An isoleucine just short of the C-terminal glycine pair stood out at this site, a branched, hydrophobic side chain on a tail otherwise made of proline, methionine and glycine. It belonged to the target, a MoaD/ThiS family protein from a Candidatus Bathyarchaeota archaeon. The binder was a helical miniprotein of 80 residues.

Target sequence: MIMRVLFKFYGNLMNYFGEKASIEVEEGVTVQEALMKLKLVDGTPAYASIFVNTHLQMFIVFVSGKHADLNTRLKGENVEVTVLPPIMGG

Starting binder sequence: SREEVRRRILRRYGNAAVEIYLVLREYGYPPRDYFYRQFDEYLARLQELLGPMSDEEIEEAYRRHEEWLEVLEEMAEEAQ

The two are predicted to dock like this:
């Protein structure tokens, strides 16, 4: 079954993905699998991006408003995934 | 000074740090835990690269981070 995923990006992730991206995927894929099917704003596939691959594990993810992780499986017809980047301060 | 900290937050992140703080609150993830976790990892990485920091250097780093985070919280409160 095909589902629709709306990604929302914050911080410097917007430079790579834009503020929002929508994709259709099979129900049951993980957050990581869905994210890696996107293209960056410069046309680079996410799976080929050095930045995405080296920082992926530091992203914080919410699925439909609930804290989740990259291995969370997506289900339903429409789902919203919010992705937050690492932020350093001090 | 706190005004200098505010300028650094805006110069480095624009509105992003404040927006992330507010999204974390909205979703029930404690923002202070997020920002301290990021800082812990930064210091660990720095020590791997440049060698161990003294206890005094580490304490000063966390004091500066706490000041940074207090300023961020003020900015987030203003933006609500």

All structures and effects on binding described here came from computational prediction, not from experiment.

In the starting complex, that isoleucine, the target's I87, lay against the binder's Y13, I20, F35 and Q38. The binder's second helix covered a neighbouring surface formed by the target's Y10, F62, T82 and L84. Each step was compared with the current lead, the best design up to that point, and all substitutions were made in the binder.

## Step 1: Q38->N

Q38->N was predicted to impair binding. In the third helix, Q38 had rested on the target's P86 and I87. Asparagine keeps the amide but is one methylene shorter, which may have fitted less well in this background. The variant could not be placed reliably, so its contacts were unknown.

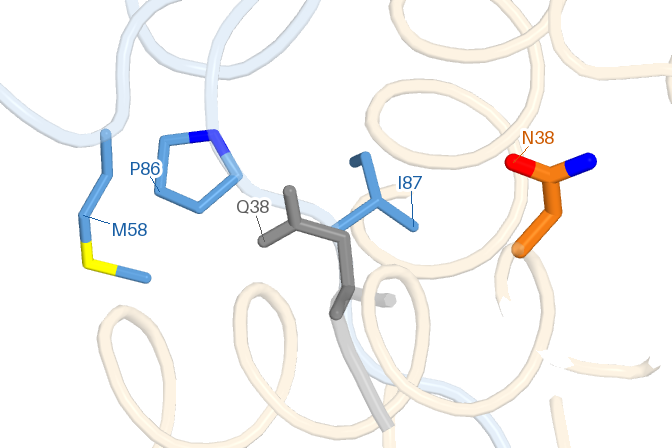
Q38->N overlaid on the lead's pose near target M58, P86 and I87, with the old side chain gray, the new one orange and target residues blue. These views use one predicted model apiece and draw its polar contacts as dashes; the description keeps to bonds found in a majority of the models.

## Step 2: Y27->V

With Y27->V, the binder was predicted to bind much more weakly. Y27, in the second helix, had covered the target's F62, G65 and T82 and hydrogen-bonded to T82. No dependable complex emerged, but a short, branched valine probably could not span the same surface as a ring.

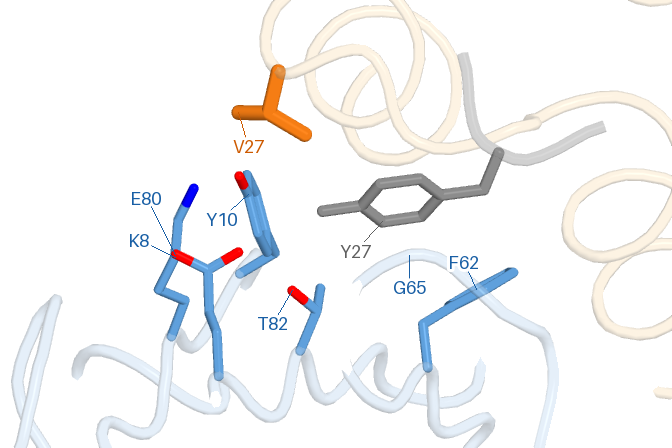
Y27->V overlaid on the lead's pose near target F62, G65 and T82.

## Step 3: Y34->R

Y34->R was predicted to impair binding severely, leaving the binder's position uncertain. This third-helix tyrosine had both touched the target's I60 and hydrogen-bonded to the backbone of P85. Arginine can also donate hydrogen bonds, but its flexible, charged chain presumably suited this nonpolar spot poorly.

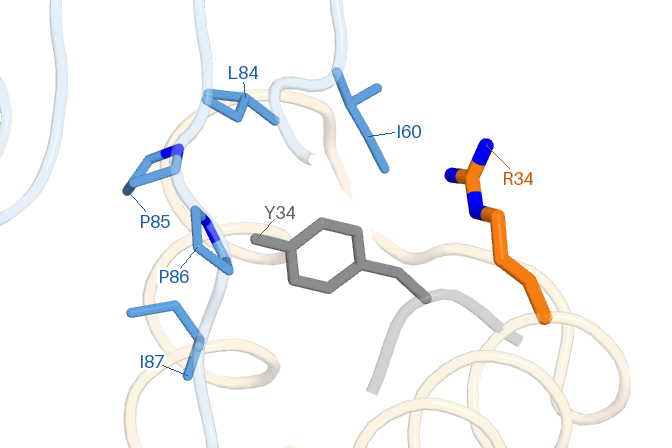
Y34->R overlaid on the lead's pose near target I60 and P85.

## Step 4: V23->T

The V23->T variant was predicted to bind far more weakly. V23, in the second helix, had leaned on the target's Y10. Threonine has nearly the same shape, so the likely cost was a hydroxyl where a methyl had been, though there was no trustworthy structure to confirm it.

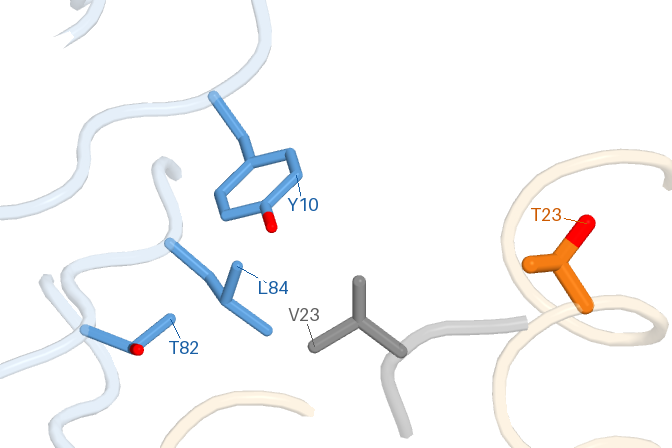
V23->T overlaid on the lead's pose near target Y10 and L84.

## Step 5: Y29->H

Y29->H was predicted to impair binding greatly. From the loop after the second helix, Y29 had reached the target's F62 and H67. The variant's arrangement was unresolved, but histidine's smaller, more polar ring may have covered them less well.

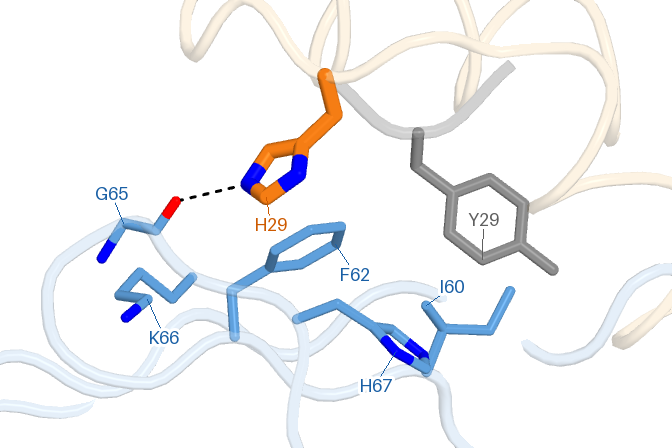
Y29->H beside target F62 and H67.

## Step 6: Y27->H/R64->W

Y27->H/R64->W left predicted binding about the same, and neither substitution was kept. H27 stayed on the target's F62 and G65 but lost T82, hydrogen bond included. In the fourth helix, R64 had only grazed the target's G90, and W64 found no lasting contact. A flat ring at position 27 seemed to preserve what valine had not, although the paired substitution clouded the comparison.

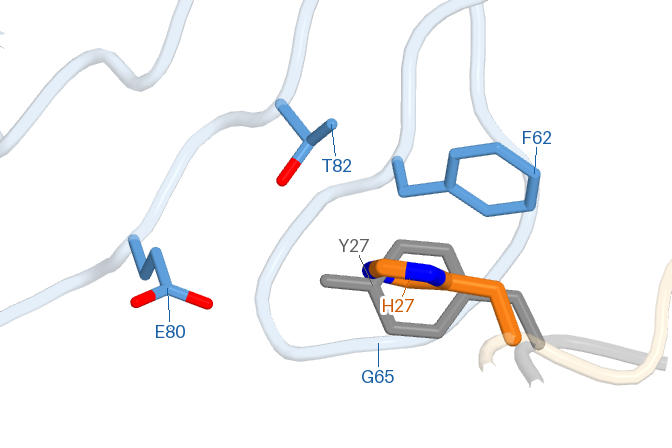
Y27->H beside target F62, G65 and T82.

## Step 7: Y29->W

Binding was predicted to be much weaker with Y29->W, and no reliable complex formed. Since both a smaller and a larger ring had fared badly, the space beside the target's F62 and H67 appeared to suit tyrosine's particular shape, or perhaps its hydroxyl.

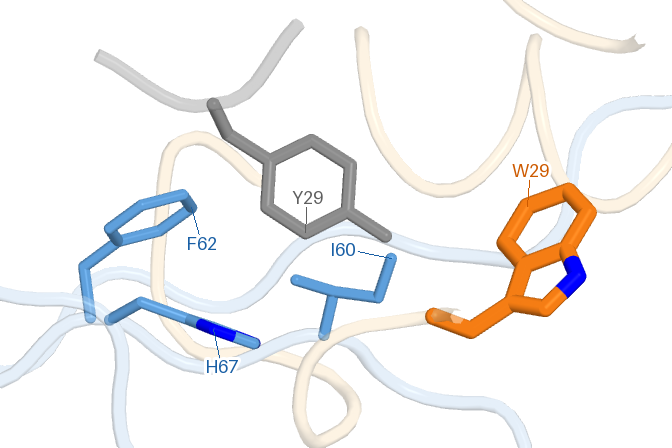
Y29->W overlaid on the lead's pose near target I60, F62 and H67.

## Step 8: E41->Y

E41->Y was predicted to improve binding, and the variant became the current lead. In the third helix, E41 had touched the target's M58, whereas Y41 lay against both Q57 and M58. An uncharged ring plausibly made a broader, more compatible partner for methionine than a carboxylate did.

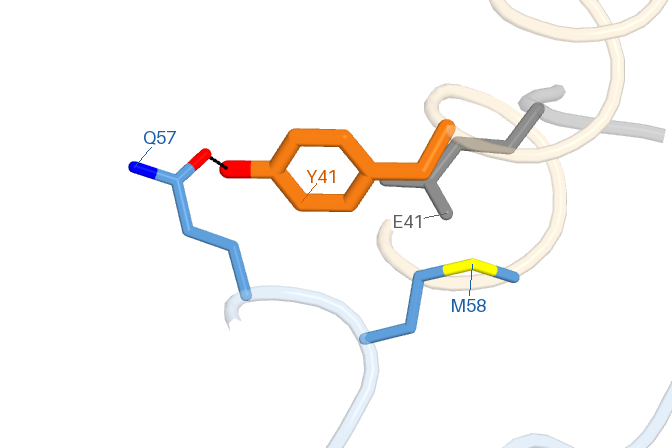
E41->Y beside target Q57 and M58.

## Step 9: L24->F/R37->L/Y42->R

Together, L24->F/R37->L/Y42->R were predicted to impair binding sharply. L24 had sat on the target's F62 and L84, R37 had touched I60 and hydrogen-bonded to the backbone of Q57, and Y42 had covered M88. Crowding at 24, a lost donor at 37 or a charge at 42 could each have contributed. The variant had no convincing placement, and no single cause could be identified.

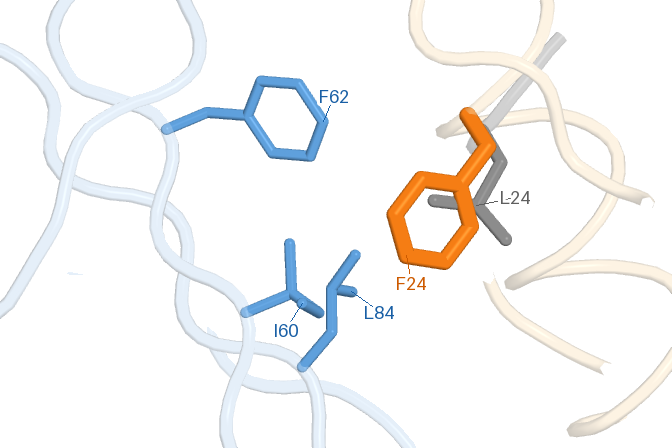
L24->F beside target I60, F62 and L84.

## Step 10: F39->V

The F39->V variant was predicted to bind more tightly and took over as the current lead. F39, in the third helix, had touched the target's G89, while V39 made no persistent contact. Elsewhere, the binder's Y41 gained the target's H55, and Q38 lost a hydrogen bond to the backbone of M58. These contacts did not clearly explain the gain, though removing bulk may have let the helix settle differently.

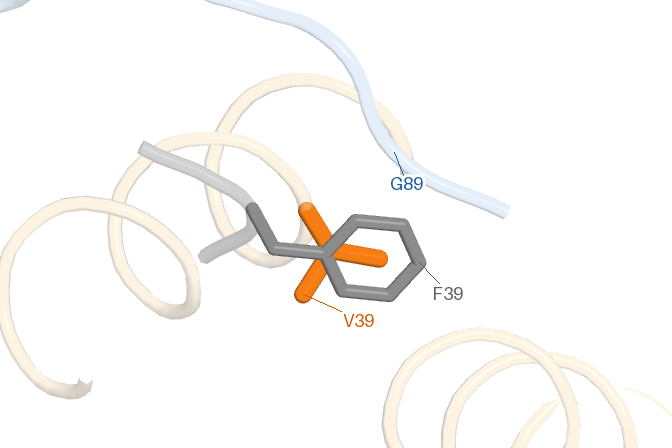
F39->V beside target G89.

## Step 11: R45->Q

R45->Q made little difference to predicted binding and was not retained. In the third helix, R45 had held no consistent target contact, and Q45 merely brushed the target's H55. At this edge of the interface, the choice between two polar side chains apparently mattered little.

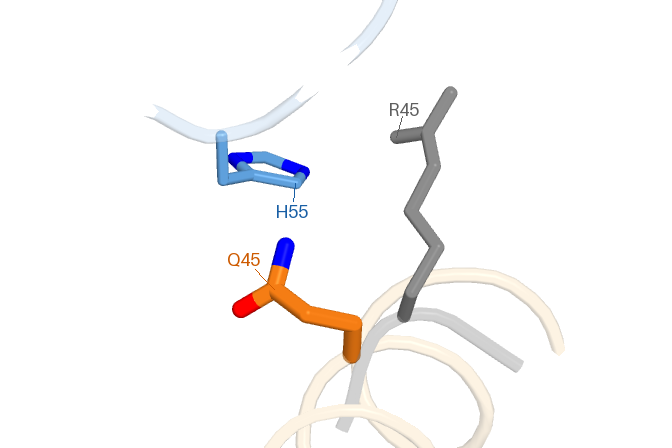
R45->Q beside target H55.

## Step 12: Y27->F

Predicted binding was essentially unchanged by Y27->F, so the current lead stood. F27 gave up the hydrogen bond to the target's T82 but kept touching F62 and T82 and also reached G65. This suggested that the ring mattered more than the hydroxyl.

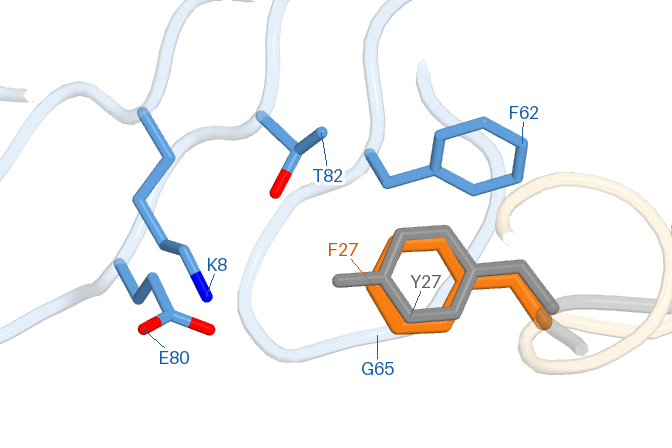
Y27->F beside target F62, G65 and T82.

## Step 13: A17->L/Y27->E/F35->Y

A17->L/Y27->E/F35->Y was predicted to impair binding badly, with no dependable structure. A17 had skimmed the target's I87 and F35 had pressed on it, so added bulk or a hydroxyl could have disturbed that fit. E27 also replaced the ring over the target's F62 with a charge. The three effects could not be separated.

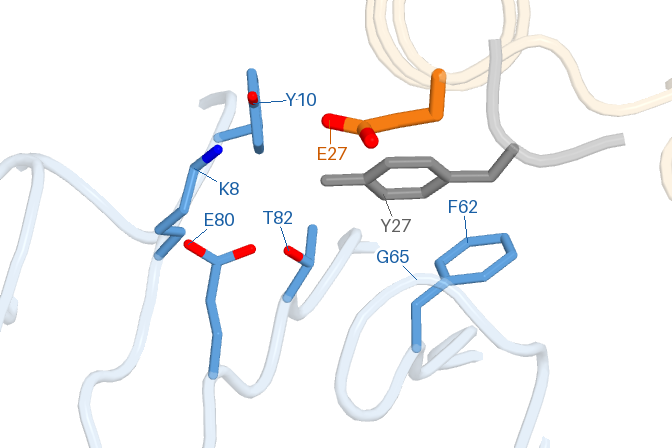
Y27->E overlaid on the lead's pose near target F62, G65 and T82.

## Step 14: L24->N/Q38->N

With L24->N/Q38->N, the design was predicted to bind far more weakly and could not be positioned with confidence. L24 had met the target's F62 and L84, and Q38 had met M58, P86 and I87. An amide seemed a poor replacement for leucine between hydrophobic residues, but Q38->N might have shared the blame.

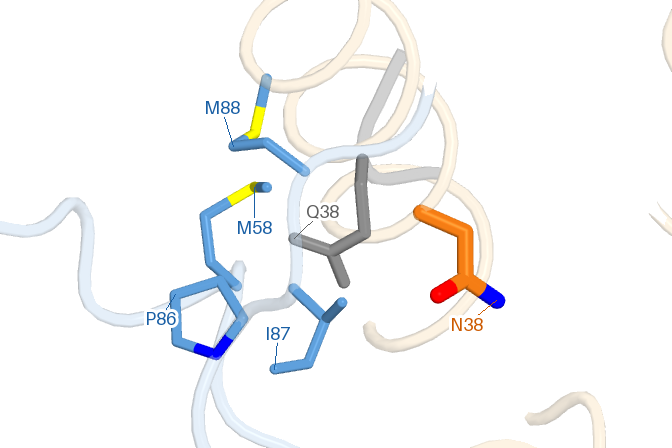
Q38->N overlaid on the lead's pose near target M58, P86 and I87.

## Step 15: Y27->F/D33->L/Q38->N

Y27->F/D33->L/Q38->N was predicted to improve binding, and all three were carried forward. F27 again traded its hydrogen bond for contact with the target's G65, while position 33 stayed off the interface. N38 left the target's M58, kept P86 and I87, and hydrogen-bonded to the backbone of I87. Elsewhere, the binder's E19, R64 and H65 gained the target's Y10, G90 and M88, respectively, and W68 lost G90.

The new hydrogen bond may have helped, but no one substitution could be credited. Q38->N alone had impaired predicted binding in the starting design, so its effect may have depended on the surrounding sequence.

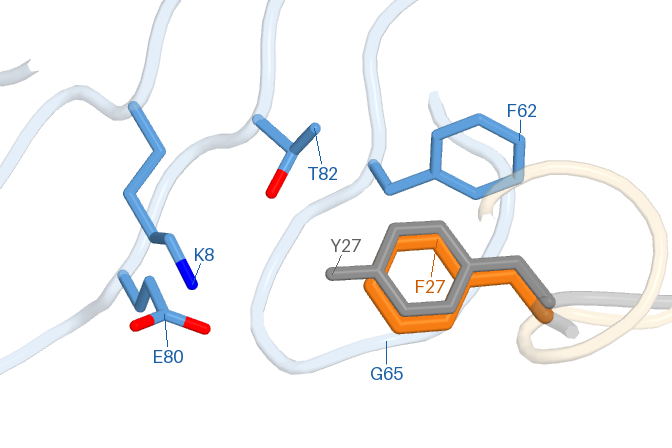
Y27->F beside target F62, G65 and T82.

## Step 16: F27->W

F27->W was predicted to bind much more weakly. F27 had fitted against the target's F62, G65 and T82. The variant's contacts could not be established, but tryptophan's fused rings were probably too large for a place that had accepted single rings.

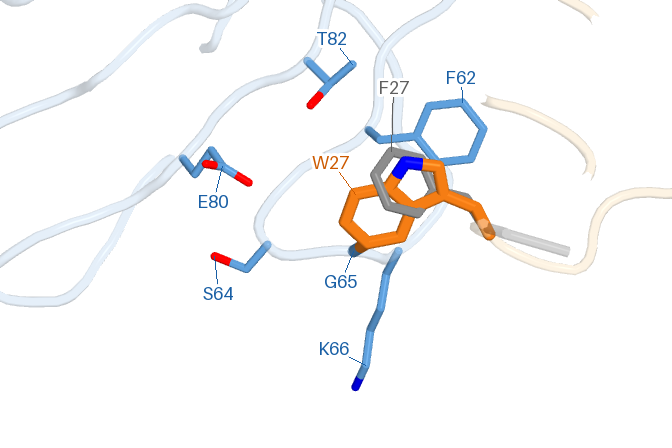
F27->W overlaid on the lead's pose near target F62, G65 and T82.

## Step 17: A16->Q/L49->R

The pair A16->Q/L49->R was predicted to bind more tightly and became the current lead. In the second helix, A16 had scarcely reached the target's G11. The longer Q16 touched G11 and M14 and hydrogen-bonded to the backbone of G11. Position 49 had no stable target contact before or after. The binder's W68 regained the target's G90, while I20, R64 and H65 lost P85, G90 and M88, respectively. Q16 offered the more direct explanation, although it was never tested alone.

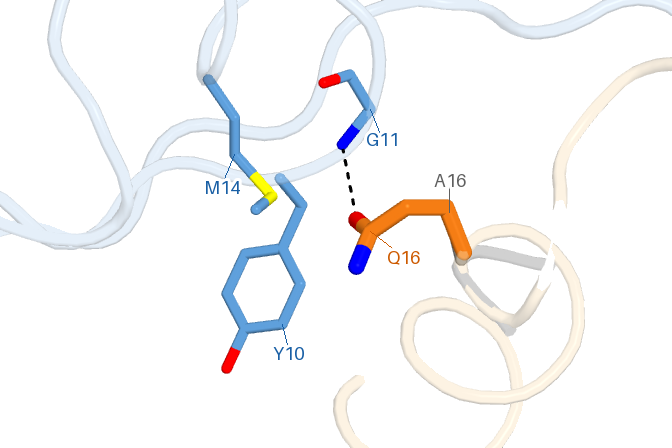
A16->Q beside target Y10, G11 and M14.

The design from step 17 was the best overall. It carried A16->Q/Y27->F/D33->L/Q38->N/F39->V/E41->Y/L49->R, had a confidently modelled interface, and was predicted to bind far more tightly than the starting design.

Final binder sequence: SREEVRRRILRRYGNQAVEIYLVLREFGYPPRLYFYRNVDYYLARLQERLGPMSDEEIEEAYRRHEEWLEVLEEMAEEAQ

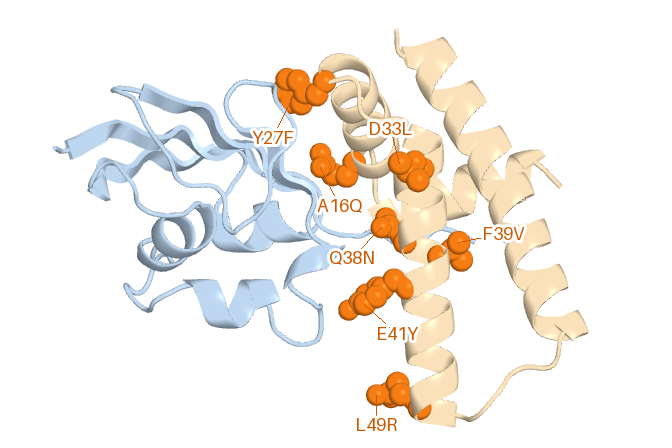
The final complex, with the target pale blue, the binder pale orange and side chains that differ from the start shown as orange spheres.

The predictions favored a closely fitted nonpolar cover over the target's Y10, F62 and L84, supplied by the binder's I20, V23 and L24. Beside these, they favored a single aromatic ring at 27 and tyrosine at 29 and 34. Along the target's tail, the binder's Y13, I20, Y34, F35 and N38 surrounded I87, while Y42 met M88 and W68 met the terminal glycines.

Polar groups were best accommodated where they could reach the target's backbone, as the binder's Y13, Y34 and N38 did along the tail, Q16 at G11 and R37 at Q57. Substitutions tested alone favored tyrosine over glutamate at 41, against the target's M58, and valine over phenylalanine at 39. The predictions argued against a hydroxyl at 23, arginine at 34, valine or tryptophan at 27, and histidine or tryptophan at 29. Replacing L24 or putting a charge at 27 also looked unfavorable, though both were seen only alongside other substitutions.